# Supplementary Note: Residue Changes in a Two-Helix Minibinder Against Bacillales NusG

The target is the transcription termination/antitermination protein NusG from Bacillales, possibly a single domain of it.

Target sequence: MMNWYALYVETGYEERVAKFLSDKFSSHQLRAVVPKRRLPERKQGLITHPLKIMFPGYLLIQTNMDTKTYYDIKETPRTFRLVNNNKQIRQQSDGLLQVSEIEEAEIRPILKMLDTDGVLGYSTVMITDSKITVKKGPLAGKEGIIKKVDRRKKRAKIVIDFLGDERMIDVGIEILE

Starting binder sequence: QRLSGFDFDRIIREIHEEYKPYLDDKTFERFKRFVQKIPEDISEKELRRRLREELERILRERQ

A model of the two together, with the target as the first chain:
């Protein structure tokens, strides 16, 4: 059964670990995703649109977790551990594995906001009398998670549940008007 | 008091970042192997103590 897991890695190595896993496992065995967000930045008069890691130190993997896969992942360079919340241990025939799947209610909203490259892109928003309406983009229909808009920086601060905590994350927007 | 998985990771990150300027690839892998052997039913105080002791030992032995 293909479930989602979080892998805790050294900060700054998320993409490298994801590539290592994608080279080691076929896409049918394991899928690795590094969630990213695009942000507008102004540096000395130039506007750029860099990608930032959404959850530093973490990447997402989808696999049928078994004992061999578990230990192969743990031996990956720059990888600390598979996240374990102590709720459930899956592999009874091979003993207990110290890993927990990400709850569907937690992972599905995150994945829906990402494109095929794992990127949360810009949303087009309209602001009228302090009401925020998303016209296009990954935040469409999700106005309730938007806590603040910074019109000058063209960013929205959103709240995402990840690994049992609420995370405040800046994401890029385009403002109509 | 038993740590959640996120608290466990947060504490590791906190302490690792404190020592990161003094580590290289070899010392990172040594620290990683130590972390992977820590029982998860550990208190925060004991976890912090073990992590600092190991990192200090790693740095002393890097002569």
């Amino acid at each position: 059964m293909m479930n989602w897991y979080a892998l805790y890695v050294e900060t700054g190595y998320e993409e490298r670990v994801a590539k290592f896993l994608s080279d080691k496992f076929s896409s049918h065995q394991l899928r690795a995703v590094v969630p990213k967000r695009r942000l507008p930045e102004r540096k000395q008069g130039l506007i750029t649109h860099p990608l930032k890691i959404m959850f530093p130190g973490y990447l997402l993997i989808q696999t049928n977790m078994d004992t061999k896969t578990y230990y192969d992942i743990k031996e990956t360079p720059r990888t600390f551990r598979l996240v374990n919340n102590n709720k459930q241990i899956r592999q009874q025939s091979d003993g207990l594995l110290q890993v927990s799947e990400i709850e569907e209610a937690e992972i599905r909203p995150i994945l829906k906001m990402l494109d095929t490259d794992g990127v949360l892109g810009y949303s087009t928003v309209m602001i009228t009398d302090s009401k925020i309406t998303v016209k296009k983009g990954p935040l469409a229909g999700k106005e309730g998670i938007i806590k603040k808009v910074d019109r000058r920086k063209k960013r929205a601060k959103i709240v995402i549940d990840f690994l049992g905590d609420e995370r405040m994350i800046d994401v890029g927007i385009e403002i109509l008007e | 008091q038993r740590l959640s998985g996120f608290d466990f990771d947060r504490i590791i990150r906190e302490i690792h970042e404190e020592y990161k300027p003094y580590l290289d690839d070899k010392t990172f892998e040594r620290f990683k192997r130590f972390v992977q052997k820590i029982p998860e039913d550990i208190s925060e105080k004991e976890l912090r103590r073990r992590l600092r002791e190991e990192l200090e030992r790693i740095l002393r032995e890097r002569q």

All structures, contacts and rankings below are computed, not measured, so every effect on binding is a model prediction and not an experimental result.

## Helix 1 and helix 2 over the F80 strand

The first design makes three changes to the binder: F8M and E17I on helix 1, and Q36S on helix 2. It ranks far lower than the starting sequence, which remains the best design so far. In the start, F8 lies against target R81, E17 sits at the edge of target T11, and the Q36 side chain hydrogen-bonds to the backbone of target K74 and F80. With the changes, the model no longer settles on a way of docking the binder. Serine is much shorter than glutamine, so S36 probably cannot reach the same backbone, though the three changes cannot be separated.

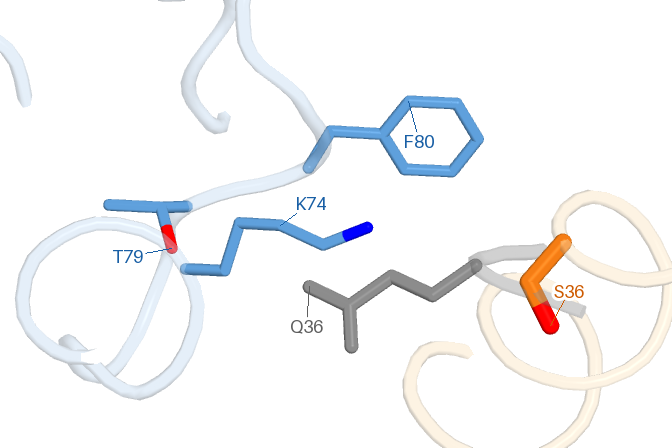
Close-up of the binder change Q36S, with the old side chain in gray, the new one in orange and target residues K74, T79 and F80 in blue. Only one of the repeated predictions is pictured each time, with dashes for its possible hydrogen bonds; the discussion ignores those that don't recur across predictions.

The next design combines D9E and H16E on helix 1 with F31L on helix 2. It is predicted to be strongly deleterious and is not carried forward. D9 pairs its charge with target R81 and hydrogen-bonds to target Y58, H16 rests on target E10 and F80, and F31 covers F80. Again no dependable docked arrangement emerges. One likely contributor is H16E, which places a negative charge beside the negative E10.

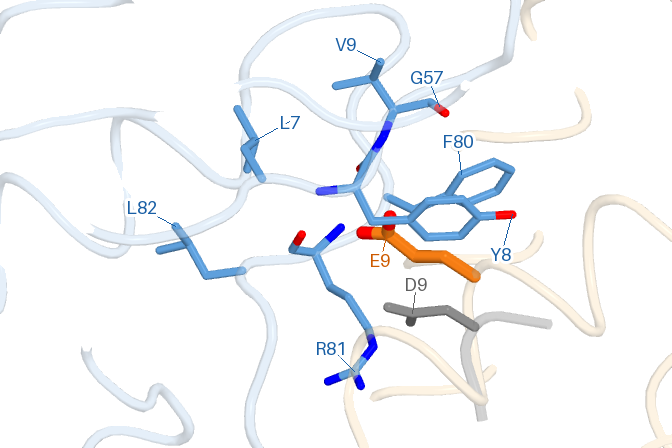
Close-up of the binder change D9E, laid onto the earlier design's pose, near target residues Y8, F80 and R81.

Position 9 changes again in a design carrying D9F, I12V and, on helix 2, E29D. This one underperforms the starting sequence in silico, by a plain margin, and the start is kept. I12 normally sits against target Y8 and F80, while E29 only grazes P77 and R78. The new docking is unresolved, so the contacts of the replacements are unknown. Phenylalanine has no charge to offer R81, which may be part of the cost.

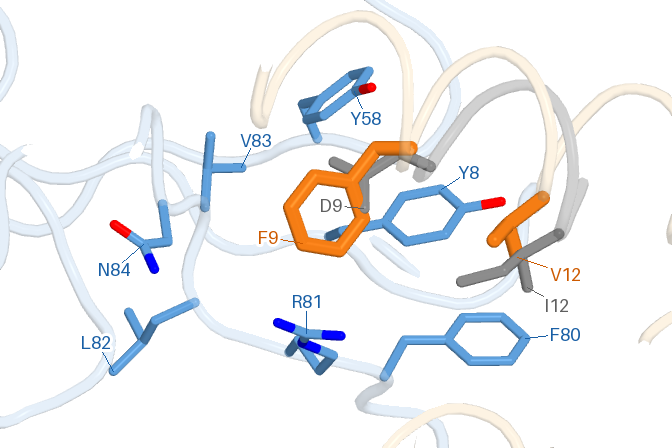
Close-up of the binder changes D9F and I12V near target residues Y8, Y58, F80 and R81.

## Binder positions 9 and 32

Two changes, D9N on helix 1 and K32A on helix 2, make up the next design. It is predicted to destabilize the complex markedly, so the best design so far is still the start. K32 reaches the backbone of target K74, T76 and T79 with its side chain and also lies along T79. Each change removes a charged side chain that was in use, but with no trustworthy pose for the variant, the contacts do not explain the size of the drop.

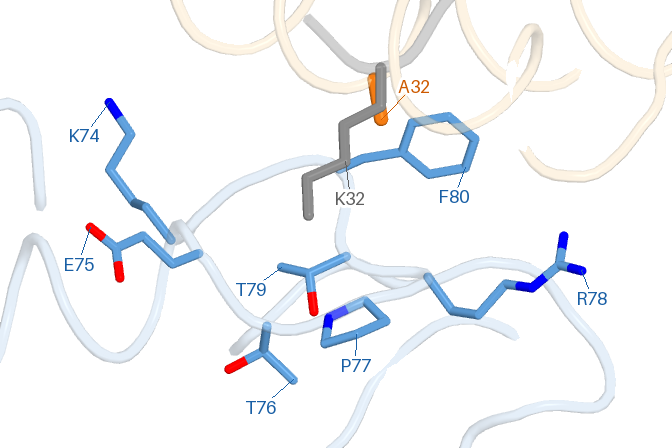
Close-up of the binder change K32A near target residues K74, T76, T79 and F80.

D9N returns in a design that adds F6T on helix 1 and K32Y on helix 2. It ranks far below the start and is set aside. F6 nestles among target Y58, L163, D165 and R167, and its surroundings in the variant cannot be modelled reliably. Threonine is smaller and more polar than phenylalanine, so it probably covers this patch poorly, although all three changes may contribute.

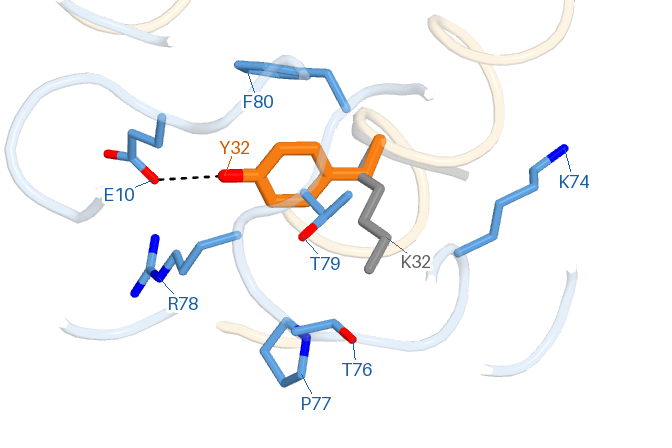
Close-up of the binder change K32Y near target residues E10, K74, T79 and F80.

The following design carries G5A and I12V on helix 1 and E29Y on helix 2. It is predicted to be deleterious, plainly but not drastically, and the start stays in place. Here the docking holds. A5 gains contact with target N85, V12 keeps both Y8 and F80, and Y29 shifts to the fringe of E75. R13 gains a side-chain hydrogen bond to the backbone of P56, while K20 loses its bond to the backbone of T11 and E40 loses its packing on N84. Valine's smaller side chain may fill the space beside Y8 and F80 less well, but the contact changes are too mixed to settle the matter.

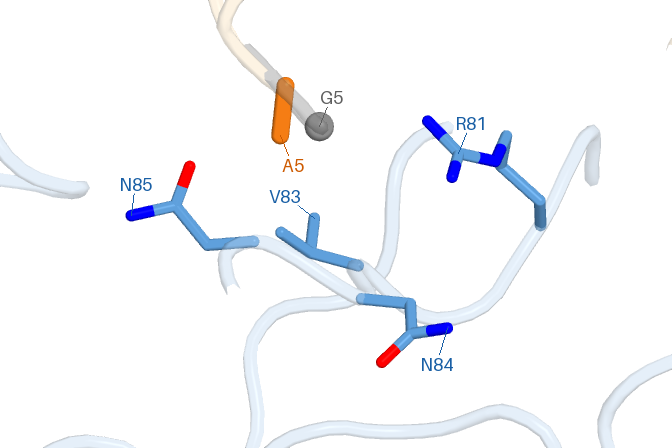
Close-up of the binder change G5A near target residues R81, V83, N84 and N85.

G5A appears again, now with H16Y on helix 1 and K32A on helix 2. This design is predicted to stabilize the complex by a large margin, and it becomes the best design so far. Y16 rests on target E10 and F80, just as H16 did. A32 gives up the hydrogen bonds to K74, T76 and T79 but lies against F80. R13 trades its contacts with Y8 for a hydrogen bond to T11, D25 and F28 gain packing on R78 and T79 respectively, and I12 loses Y8. Tyrosine offers a larger aromatic surface than histidine, which may help over F80. The gain still belongs to the three changes together.

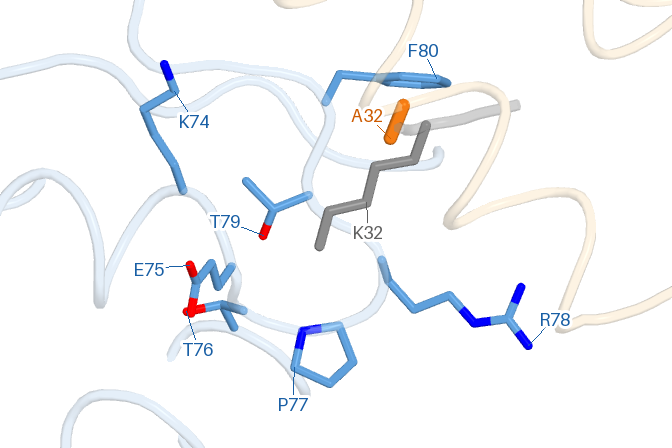
Close-up of the binder change K32A near target residues K74, T76, T79 and F80.

## The face of helix 1 toward E10 and Y8

From that sequence, the next design makes Y16H on helix 1 and E29D on helix 2. It ranks far lower, and the best design so far keeps Y16 and E29. H16 still touches target E10 and F80, so the contact list at this position hides any loss. E29 had been hydrogen-bonding through its side chain to the backbone of R78, whereas D29 finds no lasting partner, probably because aspartate is shorter. D25 and F28 also lose their packing on R78 and T79, while I12 regains Y8 and R13 bonds to the backbone of P56.

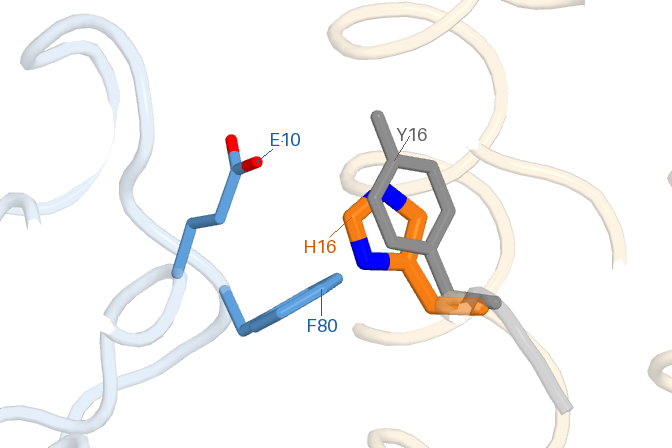
Close-up of the binder change Y16H near target residues E10 and F80.

Next come R13G on helix 1 and D41N in the loop after helix 2. The pair is predicted to be beneficial, a plain gain, and both changes are carried forward. R13 had a hydrogen bond to target T11, and G13 merely brushes Y8. N41 comes to the edge of N86, where D41 had no lasting contact. I12 packs against Y8 once more, perhaps because glycine leaves more room there. The contacts do not show which change matters more.

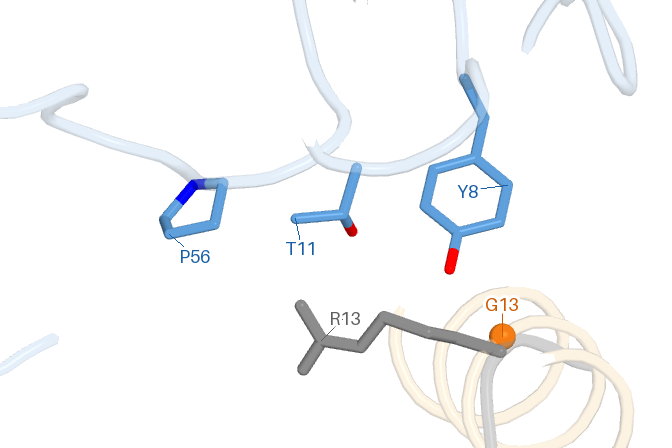
Close-up of the binder change R13G near target residues Y8, T11 and P56.

## The surroundings of R81

D9Q on helix 1, F28A on helix 2 and E40Q in the loop form the next design. It underperforms the best design so far by a wide margin in silico and is dropped. F28 spans target E10, R78, T79 and F80, and E40 forms a salt bridge with R81 and packs on N84. The variant has no well-defined docking. Alanine is far smaller than phenylalanine, so F28A probably exposes much of that surface, with an unknown share due to the other two changes.

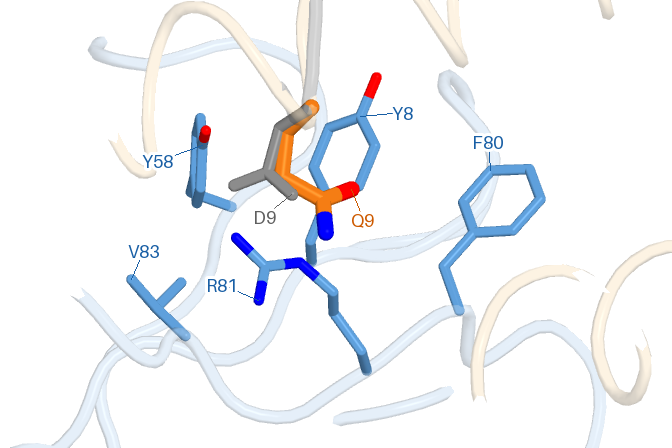
Close-up of the binder change D9Q, laid onto the earlier design's pose, near target residues Y8, Y58, F80 and R81.

The next design holds F8Y and D9N on helix 1 and D24N in the loop between the helices. It outperforms its parent in silico, by a plain margin, and becomes the best design so far. Y8 of the binder still lies on target R81. N9 keeps its backbone hydrogen bond to target Y8 and its side-chain bond to Y58, and replaces the salt bridge to R81 with a hydrogen bond. Asparagine is close to aspartate in size, which may be why this network survives. Position 24 has no lasting contact before or after. Y16 also gains a hydrogen bond to E10, E17 no longer sits near that like charge, and F28 loses T79. D9N ranked lower in its earlier companies, so its value seems to depend on the rest of the sequence.

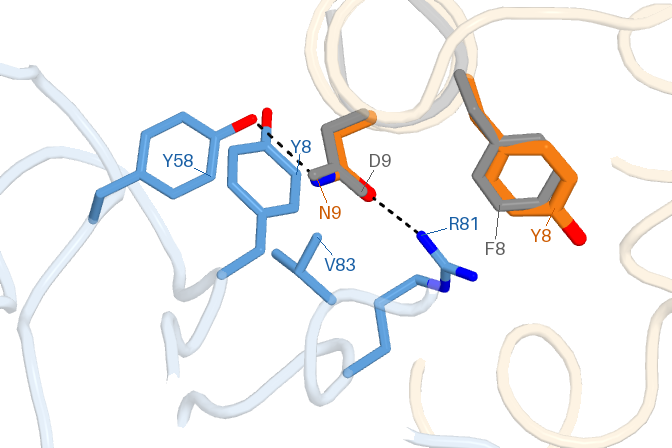
Close-up of the binder changes F8Y and D9N near target residues Y8, Y58 and R81.

## The F6 site and the start of helix 1

Two reversions, N9D and A32K, are joined by F6I in the next design. It is predicted to be highly deleterious, leaving the best design so far unchanged. D9 recovers its salt bridge with target R81, and K32 recovers its bonds to the backbone of K74, T76 and T79, so a longer list of polar contacts does not ensure a better ranking. I6 keeps Y58 and gains L163 and D165 but loses R167, and E29 loses its bond to the backbone of R78. Isoleucine lacks the flat aromatic ring of phenylalanine, a possible part of the loss.

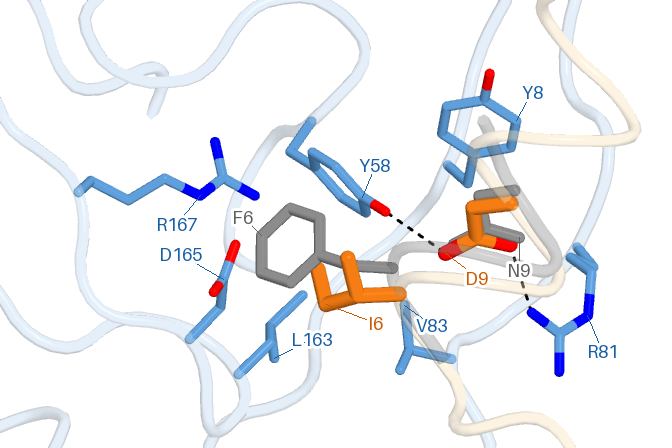
Close-up of the binder changes F6I and N9D near target residues Y58, R81, L163 and R167.

The next design brings A5D and F6L on helix 1 and E40I in the loop. It ranks far below the best design so far and is not kept. D5 gains a salt bridge with target R81 and contacts with V83 and N84, while L6 trades R167 for L163 and D165. I40 loses both R81 and N84, ending near N86 and Q98. Binder Y8 also leaves R81, though V35 gains F80. An uncharged isoleucine cannot pair with R81, which may outweigh what D5 adds.

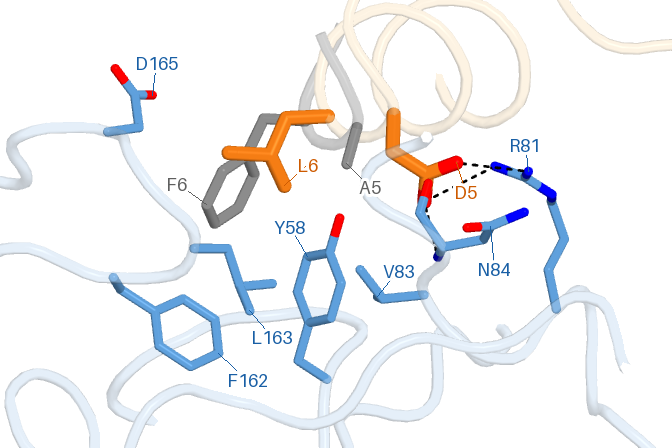
Close-up of the binder changes A5D and F6L near target residues Y58, R81, N84 and L163.

R2Y, in the leading loop, and Y8W, on helix 1, come next. Together they are predicted to destabilize the complex strongly, and neither is retained. Y2 gains packing on target N86, and W8 stays on R81. Elsewhere F6 loses Y58 and K20 loses its salt bridge with E10. Tryptophan is bulkier than tyrosine and may disturb its neighbors, but the contacts give no clear account of so large a drop.

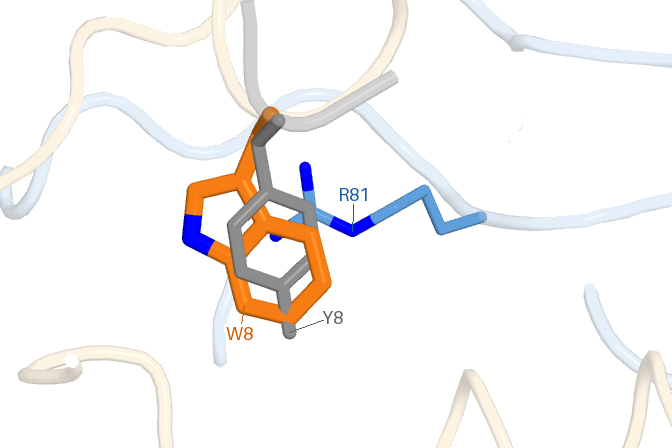
Close-up of the binder change Y8W near target residue R81.

## The E40 loop and the outer edge of helix 2

The following design has Y8F on helix 1, D25E on helix 2 and E40K in the loop. It falls far below the best design so far in the predicted ranking and goes no further. F8 still packs on target R81, but N9 loses its hydrogen bond there. E25 only skims R78, where D25 made a salt bridge, and K40 only skims N84. E40K puts a positive charge where a negative one had paired with R81, a likely source of repulsion.

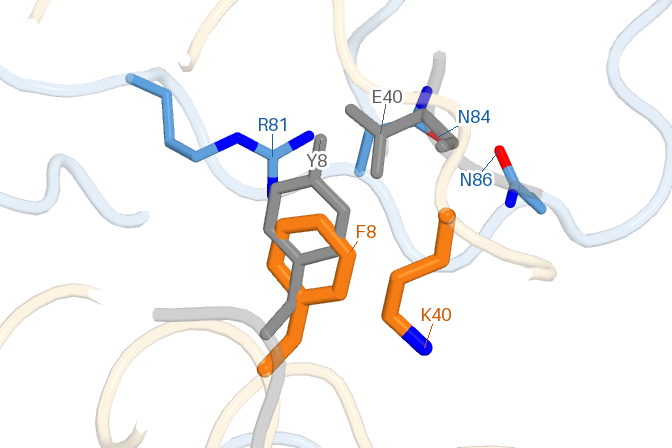
Close-up of the binder changes Y8F and E40K near target residues R81, N84 and N86.

F6I and A32K return, this time with T27D on helix 2. The design ranks lower by a plain margin, and the best design so far stands. I6 moves from target Y58 and R167 to L163 and D165. K32 again bonds to the backbone of K74, T76 and T79, while E29 again loses R78. Position 27 has no lasting contact either way. As before, losing the aromatic ring at position 6 may count against the design, with A32K an equally possible cause.

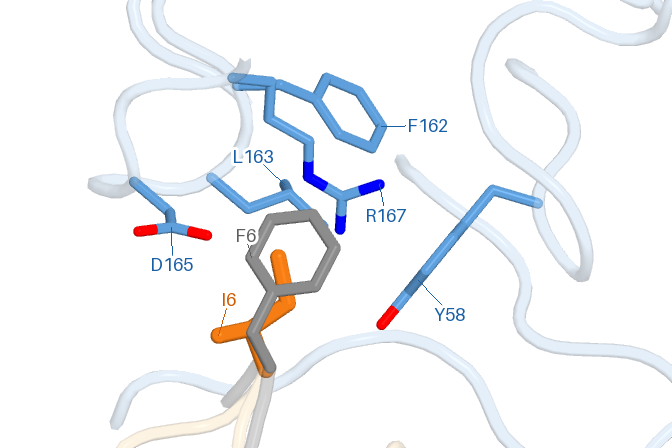
Close-up of the binder change F6I near target residues Y58, L163, D165 and R167.

E29R on helix 2 and E40H in the loop make the next design. It is predicted to be deleterious, again plainly, and is left behind. R29 forms a salt bridge with target E75 but gives up P77 and the backbone of R78. H40 bonds to the backbone of N84 and touches N86 but loses the salt bridge with R81. Q36 also loses the backbone of K74, though F28 gains T79. The new contacts apparently do not repay the old ones, perhaps because histidine lacks glutamate's negative charge.

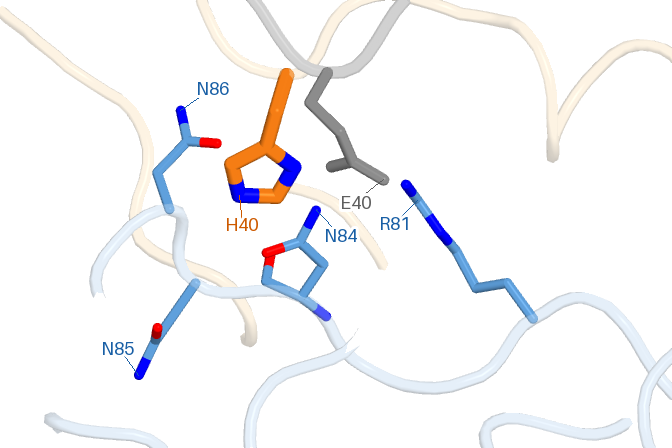
Close-up of the binder change E40H near target residues R81, N84 and N86.

## Both helices around Y8 and F80

R10Y and K20R on helix 1 are combined with V35E on helix 2. This design ranks far lower than the best design so far, which is unchanged. R10 grazes target Y8, K20 forms a salt bridge with E10, and V35 sits at the edge of F80 and R81. The model gives no reliable docking for the variant. K20R preserves the charge, whereas V35E sets a charged group beside the greasy F80, a plausible but unproven cause.

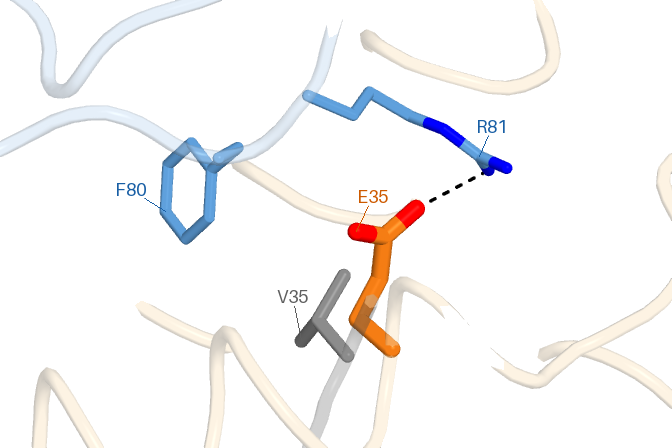
Close-up of the binder change V35E near target residues F80 and R81.

The last design carries N9F on helix 1 with F28D and F31L on helix 2. It is predicted to be severely deleterious and is rejected. N9 had linked target Y8, Y58 and R81, F28 had covered E10, R78 and F80, and F31 had lain on F80. The docking is lost from view once more. F28D swaps an aromatic surface for a negative charge near E10, which probably hurts, though the other changes may too.

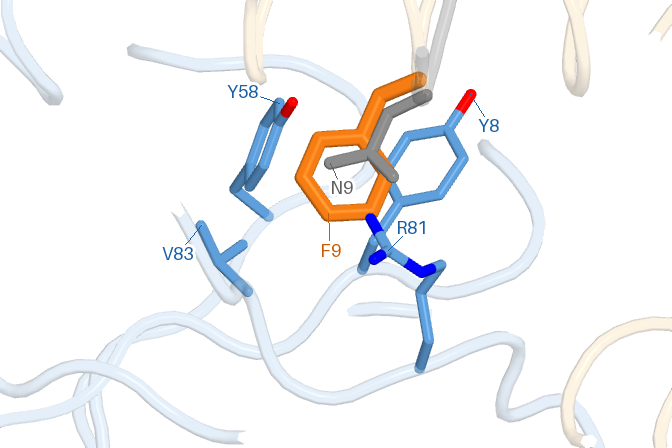
Close-up of the binder change N9F, laid onto the earlier design's pose, near target residues Y8, Y58 and R81.

## The final sequence

The overall best is the design that introduced F8Y, D9N and D24N, which also carries G5A, R13G, H16Y, K32A and D41N. It is predicted to rank far above the start.

Final binder sequence: QRLSAFDYNRIIGEIYEEYKPYLNDKTFERFARFVQKIPENISEKELRRRLREELERILRERQ

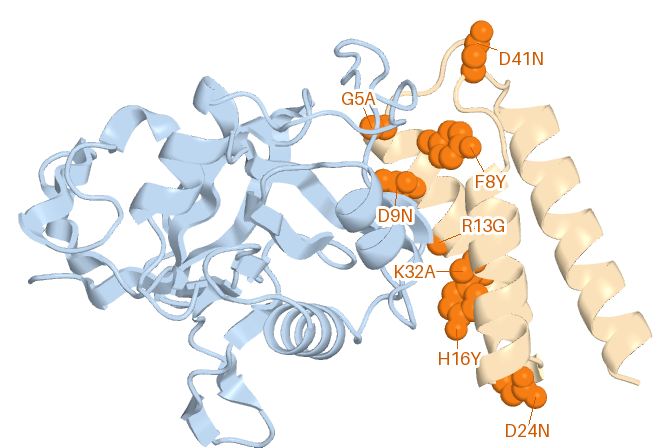
The whole final complex, with the target in pale blue, the binder in pale orange and the side chains that differ from the start as orange spheres.

## What this target wants from a binder

The predictions favor a greasy, largely aromatic surface over target F80, built from I12, Y16, F28 and F31. Smaller or charged replacements at these positions all sit in lower-ranked designs, as does a return to histidine at 16. F6 should stay aromatic beside Y58 and R167, since threonine, isoleucine and leucine all appear in designs that lose ground.

Around the positive R81, the predictions favor glutamate at 40, where glutamine, isoleucine, lysine and histidine all come with losses. Position 9 suits a short side chain that can hydrogen-bond: aspartate serves the early designs and asparagine the final one, while glutamate, glutamine and phenylalanine accompany losses. Tyrosine at 8 is favored over R81. D25 pairs with R78, and K20 with E10.

Side chains that reach exposed target backbone also appear useful, notably Q36 at K74 and F80, and E29 at R78. K32 is a caution: it makes several such bonds, yet the best design has alanine there. What to avoid is negative charge near E10, positive charge near R81, and trimming the aromatic residues. Because the changes were always made in groups, these remain leanings of the model, not isolated effects.